Interviewer: How does a small protein grip a site where a strand's polar backbone lies among greasy side chains and scattered charges? That is the problem for a 76-residue minibinder facing a Spirochaetota protein containing a phenylalanyl tRNA synthetase beta chain core domain.

The target: MIYNYLGSRKDYIDRMNISGEDVIRISNPMTENFEYVRPSTLSCLLQSESVSSKAPYPHRLFEVGKVAFINPEENYGSSTRQRMGFLSSHPVADYNELAGLVSAVLYYLGKDYAVEDADDPRFLPGRQARVMVDGKGIGVFGEVHPQVLENWGITMPCAAGELDLEAIL

The starting binder: GLERLTVKKGKEQEITIGGYKIEIYLSEDSVRVMMTGSSDSLKVLIKVIMMALKIVLKKDDDDDDDDEITIEIPID

The predicted pose of the binder on its target:
Amino acid sequence: MIYNYLGSRKDYIDRMNISGEDVIRISNPMTENFEYVRPSTLSCLLQSESVSSKAPYPHRLFEVGKVAFINPEENYGSSTRQRMGFLSSHPVADYNELAGLVSAVLYYLGKDYAVEDADDPRFLPGRQARVMVDGKGIGVFGEVHPQVLENWGITMPCAAGELDLEAIL
Amino acid sequence: GLERLTVKKGKEQEITIGGYKIEIYLSEDSVRVMMTGSSDSLKVLIKVIMMALKIVLKKDDDDDDDDEITIEIPID
């Protein structure tokens, strides 16, 4: 597996159905395949799922690693965060499965939390939520948007999410 | 039971437990895990996630120079 903090506009932005205005572009890339800093673990999980259709279902993936994004409120204009992403792929993967996973992880870590409706373009409208700890949004989860699945060539339903570990550890 | 697995940086390790296949990839700054097969053990998935979190937190604290780690996976 190639080190996953640099990648392409296609993988980090276009396939993820996002605008990309907060994604960090490096100034002297060697190639377009390594032009952007990864903004989320979710693109890497979807990439892994996209090449895994021959493995027996269900598929459950997770990754703990660093991401970065533009943040005007920080010194030097960006944030680097340790995130945990997770993805489940099988015929009935859904919001409730991911809600249960988030609940179990936060219970194990001793964290009270709430969920709010979210409007994240990576997830299906009405089947997603923002995770709130101490009044801050620290994660999101839901059913992966059909356009995102199509962009990755995935035909199996996926549900996924991402938590900011620095906000909950 | 408990299964012990030693994972080397830059290498993929694979283990089969109770109808699950678990693939683990460790890089310099990340841990990635893929589980395939039976869907009946959410408890196993959560324990593997918690172990991976402990490894990442310990790696930051210990400034570990080793290029491998040992992971203990509960199998019942």
């Amino acid at each position: 597996m190639i080190y996953n903090y640099l990648g392409s506009r296609k993988d980090y932005i276009d396939r993820m159905n996002i605008s990309g205005e907060d994604v960090i572009r490096i100034s002297n890339p060697m190639t377009e395949n390594f032009e952007y800093v990864r903004p989320s673990t979710l693109s890497c999980l979807l990439q892994s799922e996209s090449v895994s259709s021959k493995a027996p279902y269900p598929h459950r993936l997770f990754e703990v690693g660093k991401v970065a994004f533009i943040n005007p409120e920080e010194n030097y204009g960006s944030s680097t965060r340790q995130r945990m992403g997770f993805l489940s792929s099988h015929p009935v993967a859904d919001y409730n499965e991911l809600a249960g996973l988030v609940s179990a992880v936060l219970y194990y870590l001793g964290k009270d939390y709430a969920v709010e409706d979210a409007d994240d373009p990576r997830f299906l409208p009405g089947r997603q939520a923002r995770v709130m700890v101490d009044g801050k949004g620290i994660g999101v989860f839901g059913e992966v948007h059909p356009q995102v699945l199509e962009n990755w060539g995935i035909t199996m339903p996926c549900a996924a999410g991402e938590l900011d570990l620095e906000a909950i550890l | 039971g408990l299964e012990r697995l030693t994972v080397k940086k830059g290498k993929e390790q694979e283990i089969t437990i109770g109808g699950y296949k678990i693939e683990i990839y460790l890089s310099e700054d990340s841990v990635r895990v893929m589980m395939t097969g039976s869907s009946d053990s959410l408890k196993v998935l959560i324990k593997v996630i918690m172990m991976a979190l402990k490894i990442v937190l310990k790696k930051d604290d210990d400034d570990d120079d080793d290029d491998e780690i040992t992971i203990e996976i509960p199998i019942d």

Designer: Every structure and binding effect here is computed rather than measured. Initially, binder residues Val31, Val33 and Met35 pair backbone to backbone with target Val64, Phe62 and Arg60.

Interviewer: The first round is V56I, where binder Val56 rests on target Val64. Where does it stand against the parent, our best design so far?

Designer: Level, in the prediction. Ile56 keeps Val64 and reaches target Gln82, but binder Leu53 loses target Met84. Only improvements carry forward, so valine stays.

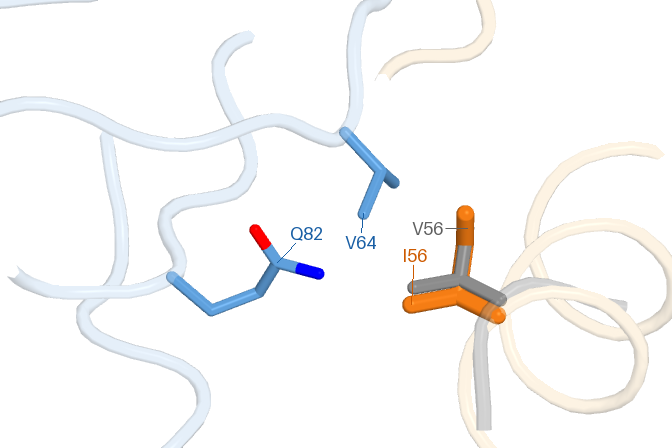
V56I, with the old side chain gray, the new one orange, and target Val64 and Gln82 blue. Here and below, any dashes link polar atoms that lie close in one sampled model; some don't hold up in repeat predictions, and the text doesn't count them.

Interviewer: Binder Met34 lies against target Ser52, His59 and Leu61. Would you anticipate weaker binding from M34K?

Designer: No, better binding is expected, and this becomes the parent. Lys34 keeps Leu61 and hydrogen-bonds to Ser52, so a hydrocarbon stem with a polar tip probably suits this mixed patch. Elsewhere, binder Asp29 gains a backbone hydrogen bond to target Gln82, while binder Leu53 leaves target Val64.

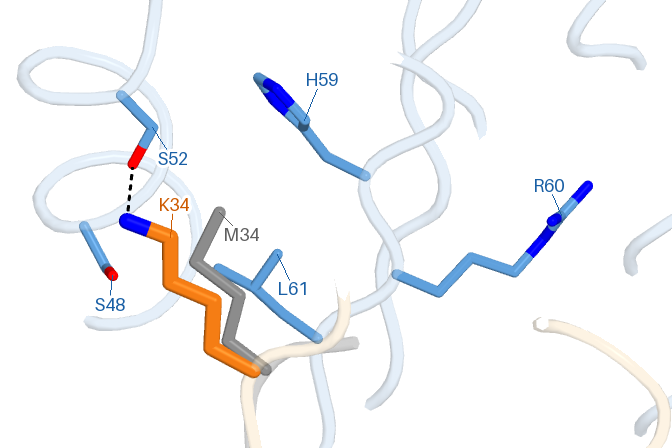
M34K with target Ser48, Ser52, His59, Arg60 and Leu61.

Interviewer: Binder Asp60, in a loop, has no lasting contact. Which way does D60L push binding?

Designer: Downward, as modelled. Leu60 only grazes target Gln82. Despite gains elsewhere, binder Asp29 loses its bonds to target Lys66 and Gln82, and binder Gly37 its backbone bond to target Pro56. Those losses may dominate.

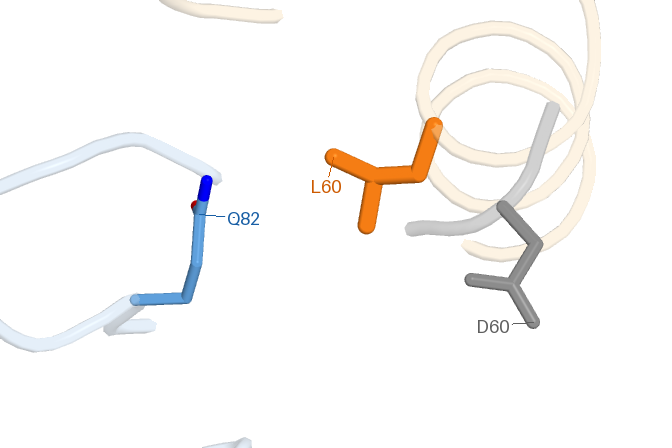
D60L near target Gln82, with the old binder laid onto the new pose.

Interviewer: Binder Leu53 touches target Met84 and Leu165. Would L53I make a stronger or weaker binder?

Designer: Neither, by prediction. Ile53 keeps both partners, suggesting that either branching pattern fits.

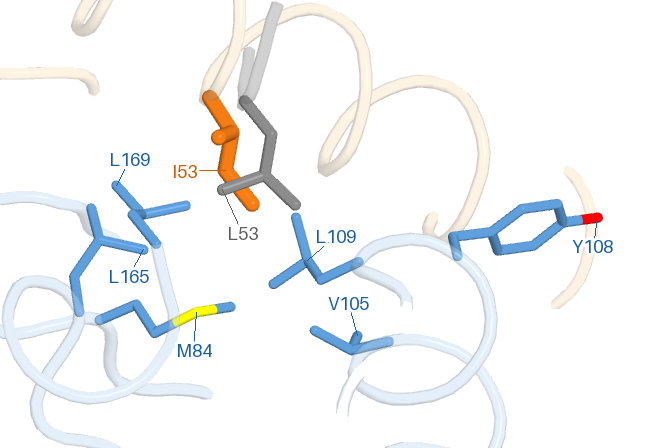
L53I amid target residues including Met84 and Leu165.

Interviewer: Binder Arg32 forms a salt bridge with target Glu63 and bonds to target Tyr3's backbone, but sits near the target's positive Arg38. Explain what R32K does.

Designer: It leaves predicted binding unchanged. Lys32 merely leans on Glu63. Reduced repulsion may offset the lost bonds.

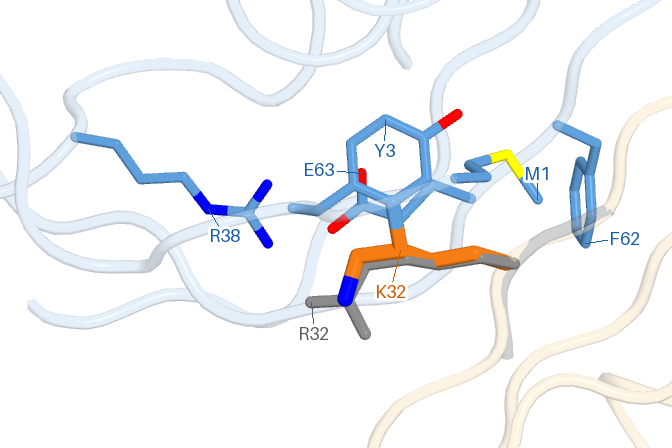
R32K with target Tyr3, Arg38 and Glu63.

Interviewer: Binder Glu12 bonds to target Met1's backbone, and binder Val33 pairs with and rests on target Phe62. Where does E12V/V33I stand?

Designer: Level with the parent, as computed. Val12 just brushes Met1, while Ile33 preserves both Phe62 interactions, which may explain the tolerance.

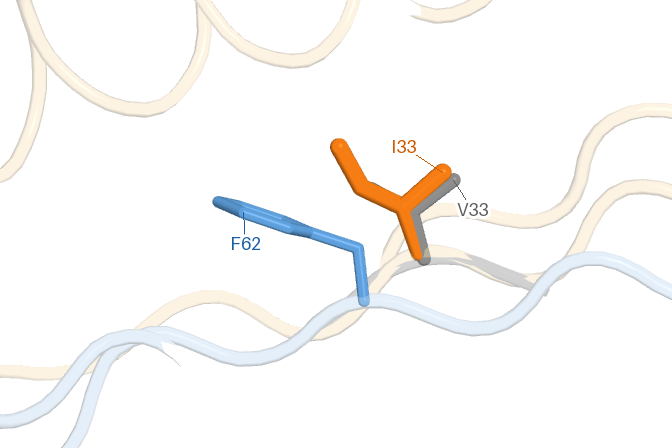
V33I beside target Phe62.

Interviewer: Binder Asp29 has a salt bridge to target Lys66 and that backbone bond to Gln82. Should D29E bind less well?

Designer: No, comparable binding is anticipated. Glu29 keeps both, so the loop apparently accommodates a longer acid.

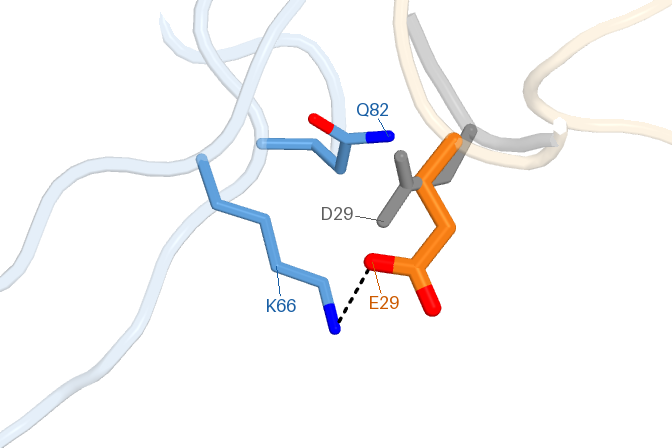
D29E with target Lys66 and Gln82.

Interviewer: Binder Lys54 has no settled partner on the target. In which direction does K54E move binding?

Designer: Nowhere; the prediction stays put. Glu54 also finds no partner, probably why reversing the charge matters little.

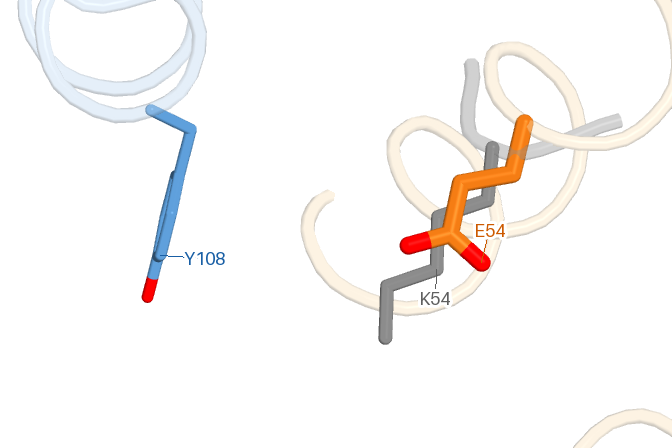
K54E near target Tyr108.

Interviewer: Binder Leu57 meets target Leu169. Would you call L57M stronger or weaker?

Designer: Neither is expected. Met57 holds the same contact, one greasy chain apparently standing in for another.

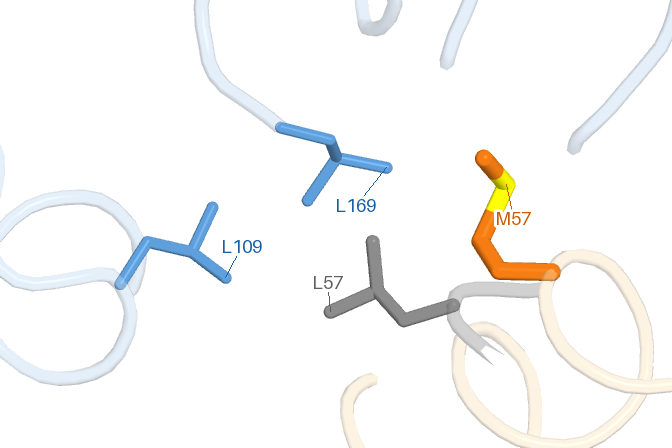
L57M with target Leu109 and Leu169.

Interviewer: Return to binder Glu12 and its bond to target Met1. What does E12N do?

Designer: Computed binding is unchanged. Asn12 makes no persistent contact. Together with the valine variant, this suggests the bond is dispensable.

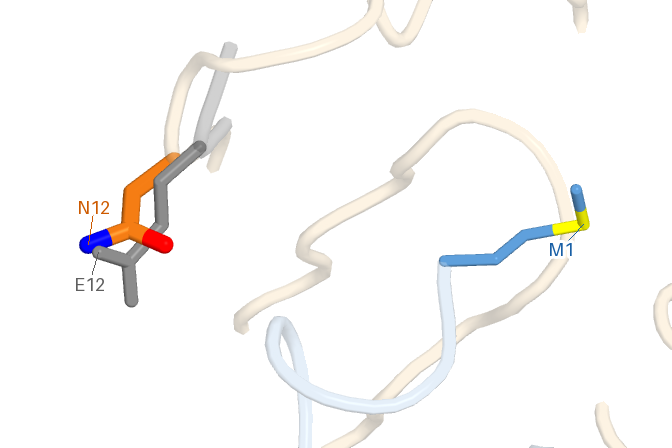
E12N near target Met1.

Interviewer: Binder Leu45 sits on a strand against target Arg60 and Phe62. How does L45F compare with the parent?

Designer: It is predicted to be ahead, and joins M34K in the new parent. Phe45 keeps both contacts and adds target Leu61 and Leu101. The broad ring likely covers more hydrophobic surface.

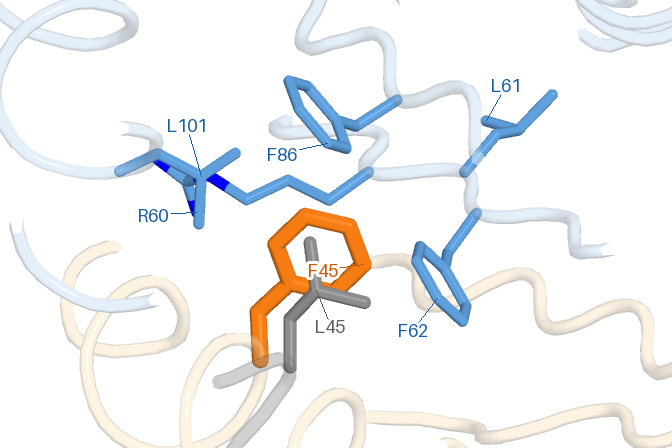
L45F with target Arg60, Leu61, Phe62, Phe86 and Leu101.

Interviewer: In this parent, binder Ser41 hydrogen-bonds to target Arg60, and binder Lys54 now touches target Tyr108. Would you expect S41I/K54R to bind less well?

Designer: Yes, weaker binding is anticipated. Ile41 touches Arg60 without the hydrogen bond, and Arg54 loses Tyr108. Either loss could be responsible.

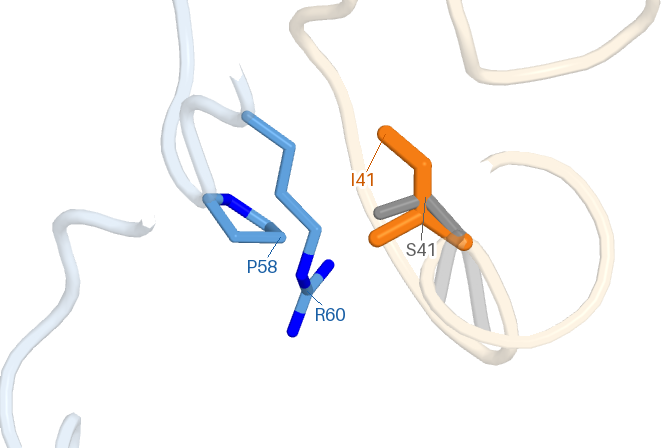
S41I with target Pro58 and Arg60.

Interviewer: Binder Ser39, in a loop, skims target Pro58. Which way does S39N take binding?

Designer: Neither way, in the model. Asn39 has no stable contact, but there was probably little to lose.

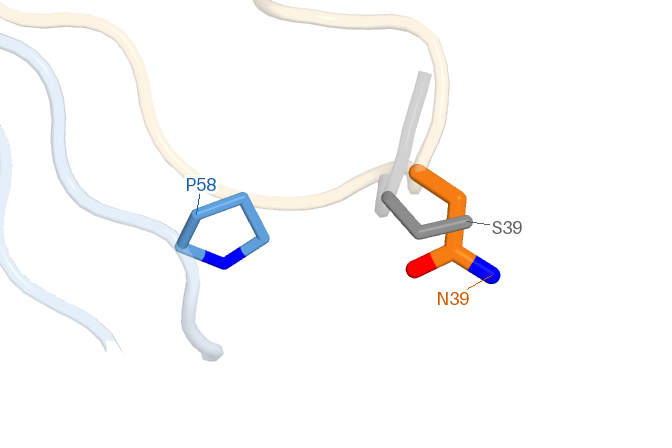
S39N near target Pro58.

Interviewer: Binder Ala52 only just reaches target Phe62. Is A52E stronger or weaker?

Designer: Weaker, by prediction. Glu52 lies against Phe62, and putting a carboxylate beside that ring probably costs hydration without supplying a charged partner.

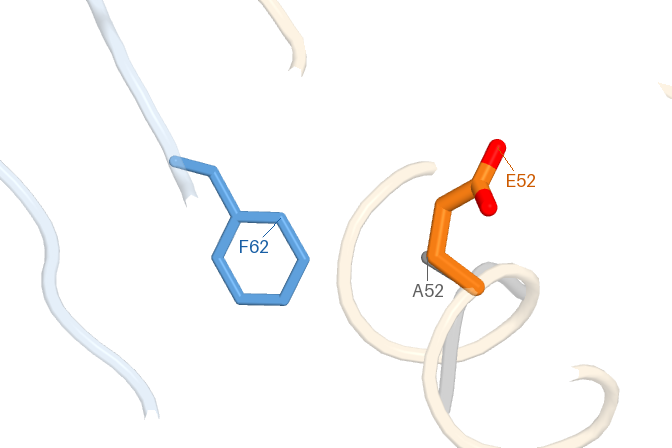
A52E beside target Phe62.

Interviewer: Binder Ile49 contacts target Phe62 and Leu101. Explain the effect of I49F.

Designer: It impairs predicted binding. Phe49 adds target Met84, Phe86 and Val105, yet binder Ile46 loses target Ala104. The ring may crowd its neighbours, so more contact need not mean a better fit.

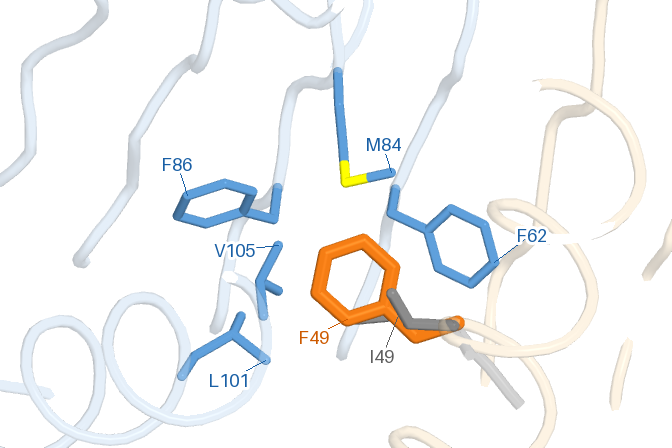
I49F with target Phe62, Met84, Phe86, Leu101 and Val105.

Interviewer: V31A/I49S changes that same isoleucine along with binder Val31, which pairs with and rests on target Val64. Where does this round stand?

Designer: Ahead, as modelled, and it becomes the parent. Ala31 keeps only the backbone bond, Ser49 grazes target Leu169, and the binder shifts. Its Ser27 bonds to target Asn4, its Asp29 meets target Tyr5, and its Met35 settles on target Arg60. Binder Ser41 and Leu42 release Arg60, and Asp29 loses target Gln82. Smaller side chains may allow better seating, but neither mutation can be credited alone.

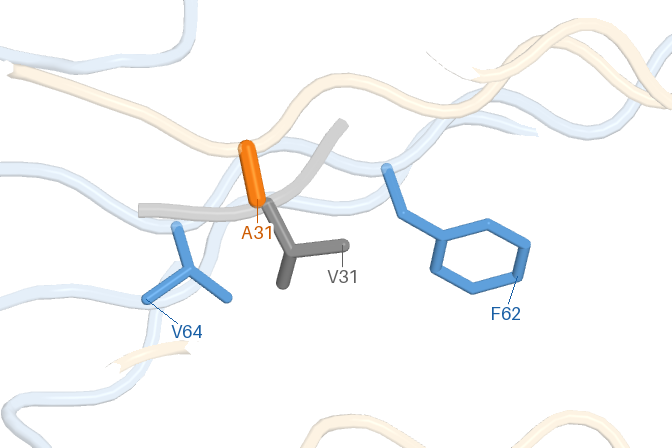
V31A with target Phe62 and Val64.

Interviewer: Binder Met35 now meets target Arg60 through both backbone and side chain. Would you anticipate weaker binding with M35H?

Designer: Yes, far weaker binding is predicted. No reliable bound arrangement emerges, so contacts cannot explain it. Perhaps a rigid, polar ring fits poorly where flexible methionine lay.

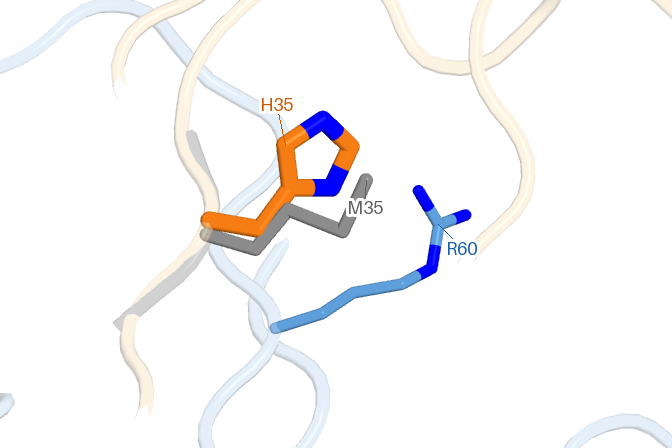
M35H with target Arg60.

Interviewer: Which design comes out best overall?

Designer: V31A/M34K/L45F/I49S, predicted to bind far better than the start: GLERLTVKKGKEQEITIGGYKIEIYLSEDSARVKMTGSSDSLKVFIKVSMMALKIVLKKDDDDDDDDEITIEIPID

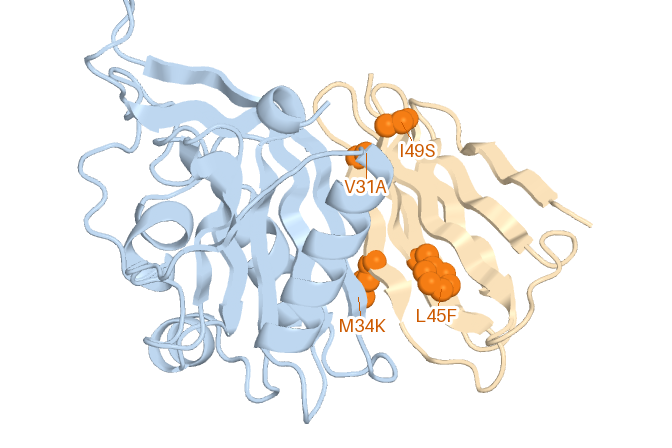
The final complex, with the target pale blue, the binder pale orange, and side chains changed from the start as orange spheres.

Interviewer: What does this target want from a binder?

Designer: The predictions favor backbone pairing, with binder Ala31, Val33 and Met35 along target Val64, Phe62 and Arg60, and binder Gly37 bonded to target Pro56 and Pro58. On that binder strand, they favor lysine's stem and polar tip at 34 and methionine over histidine at 35. They accept valine or isoleucine at 33, and arginine or lysine at 32, opposite target Glu63.

They also favor hydrophobic cover alongside. In the final pose, binder Ile46 covers target Phe62, binder Val48 meets target Met84 and Leu165, and binder Ile75 meets target Val64. Small residues at binder positions 31 and 49 are favored as a pair. Phenylalanine at 45 helps before the shift but is not among the final contacts, so its later role is uncertain.

Besides histidine at 35, the changes disfavored in the binder, all judged before the shift, are an acid at 52 against target Phe62, a bulky ring at 49, leucine at loop position 60, and S41I/K54R together.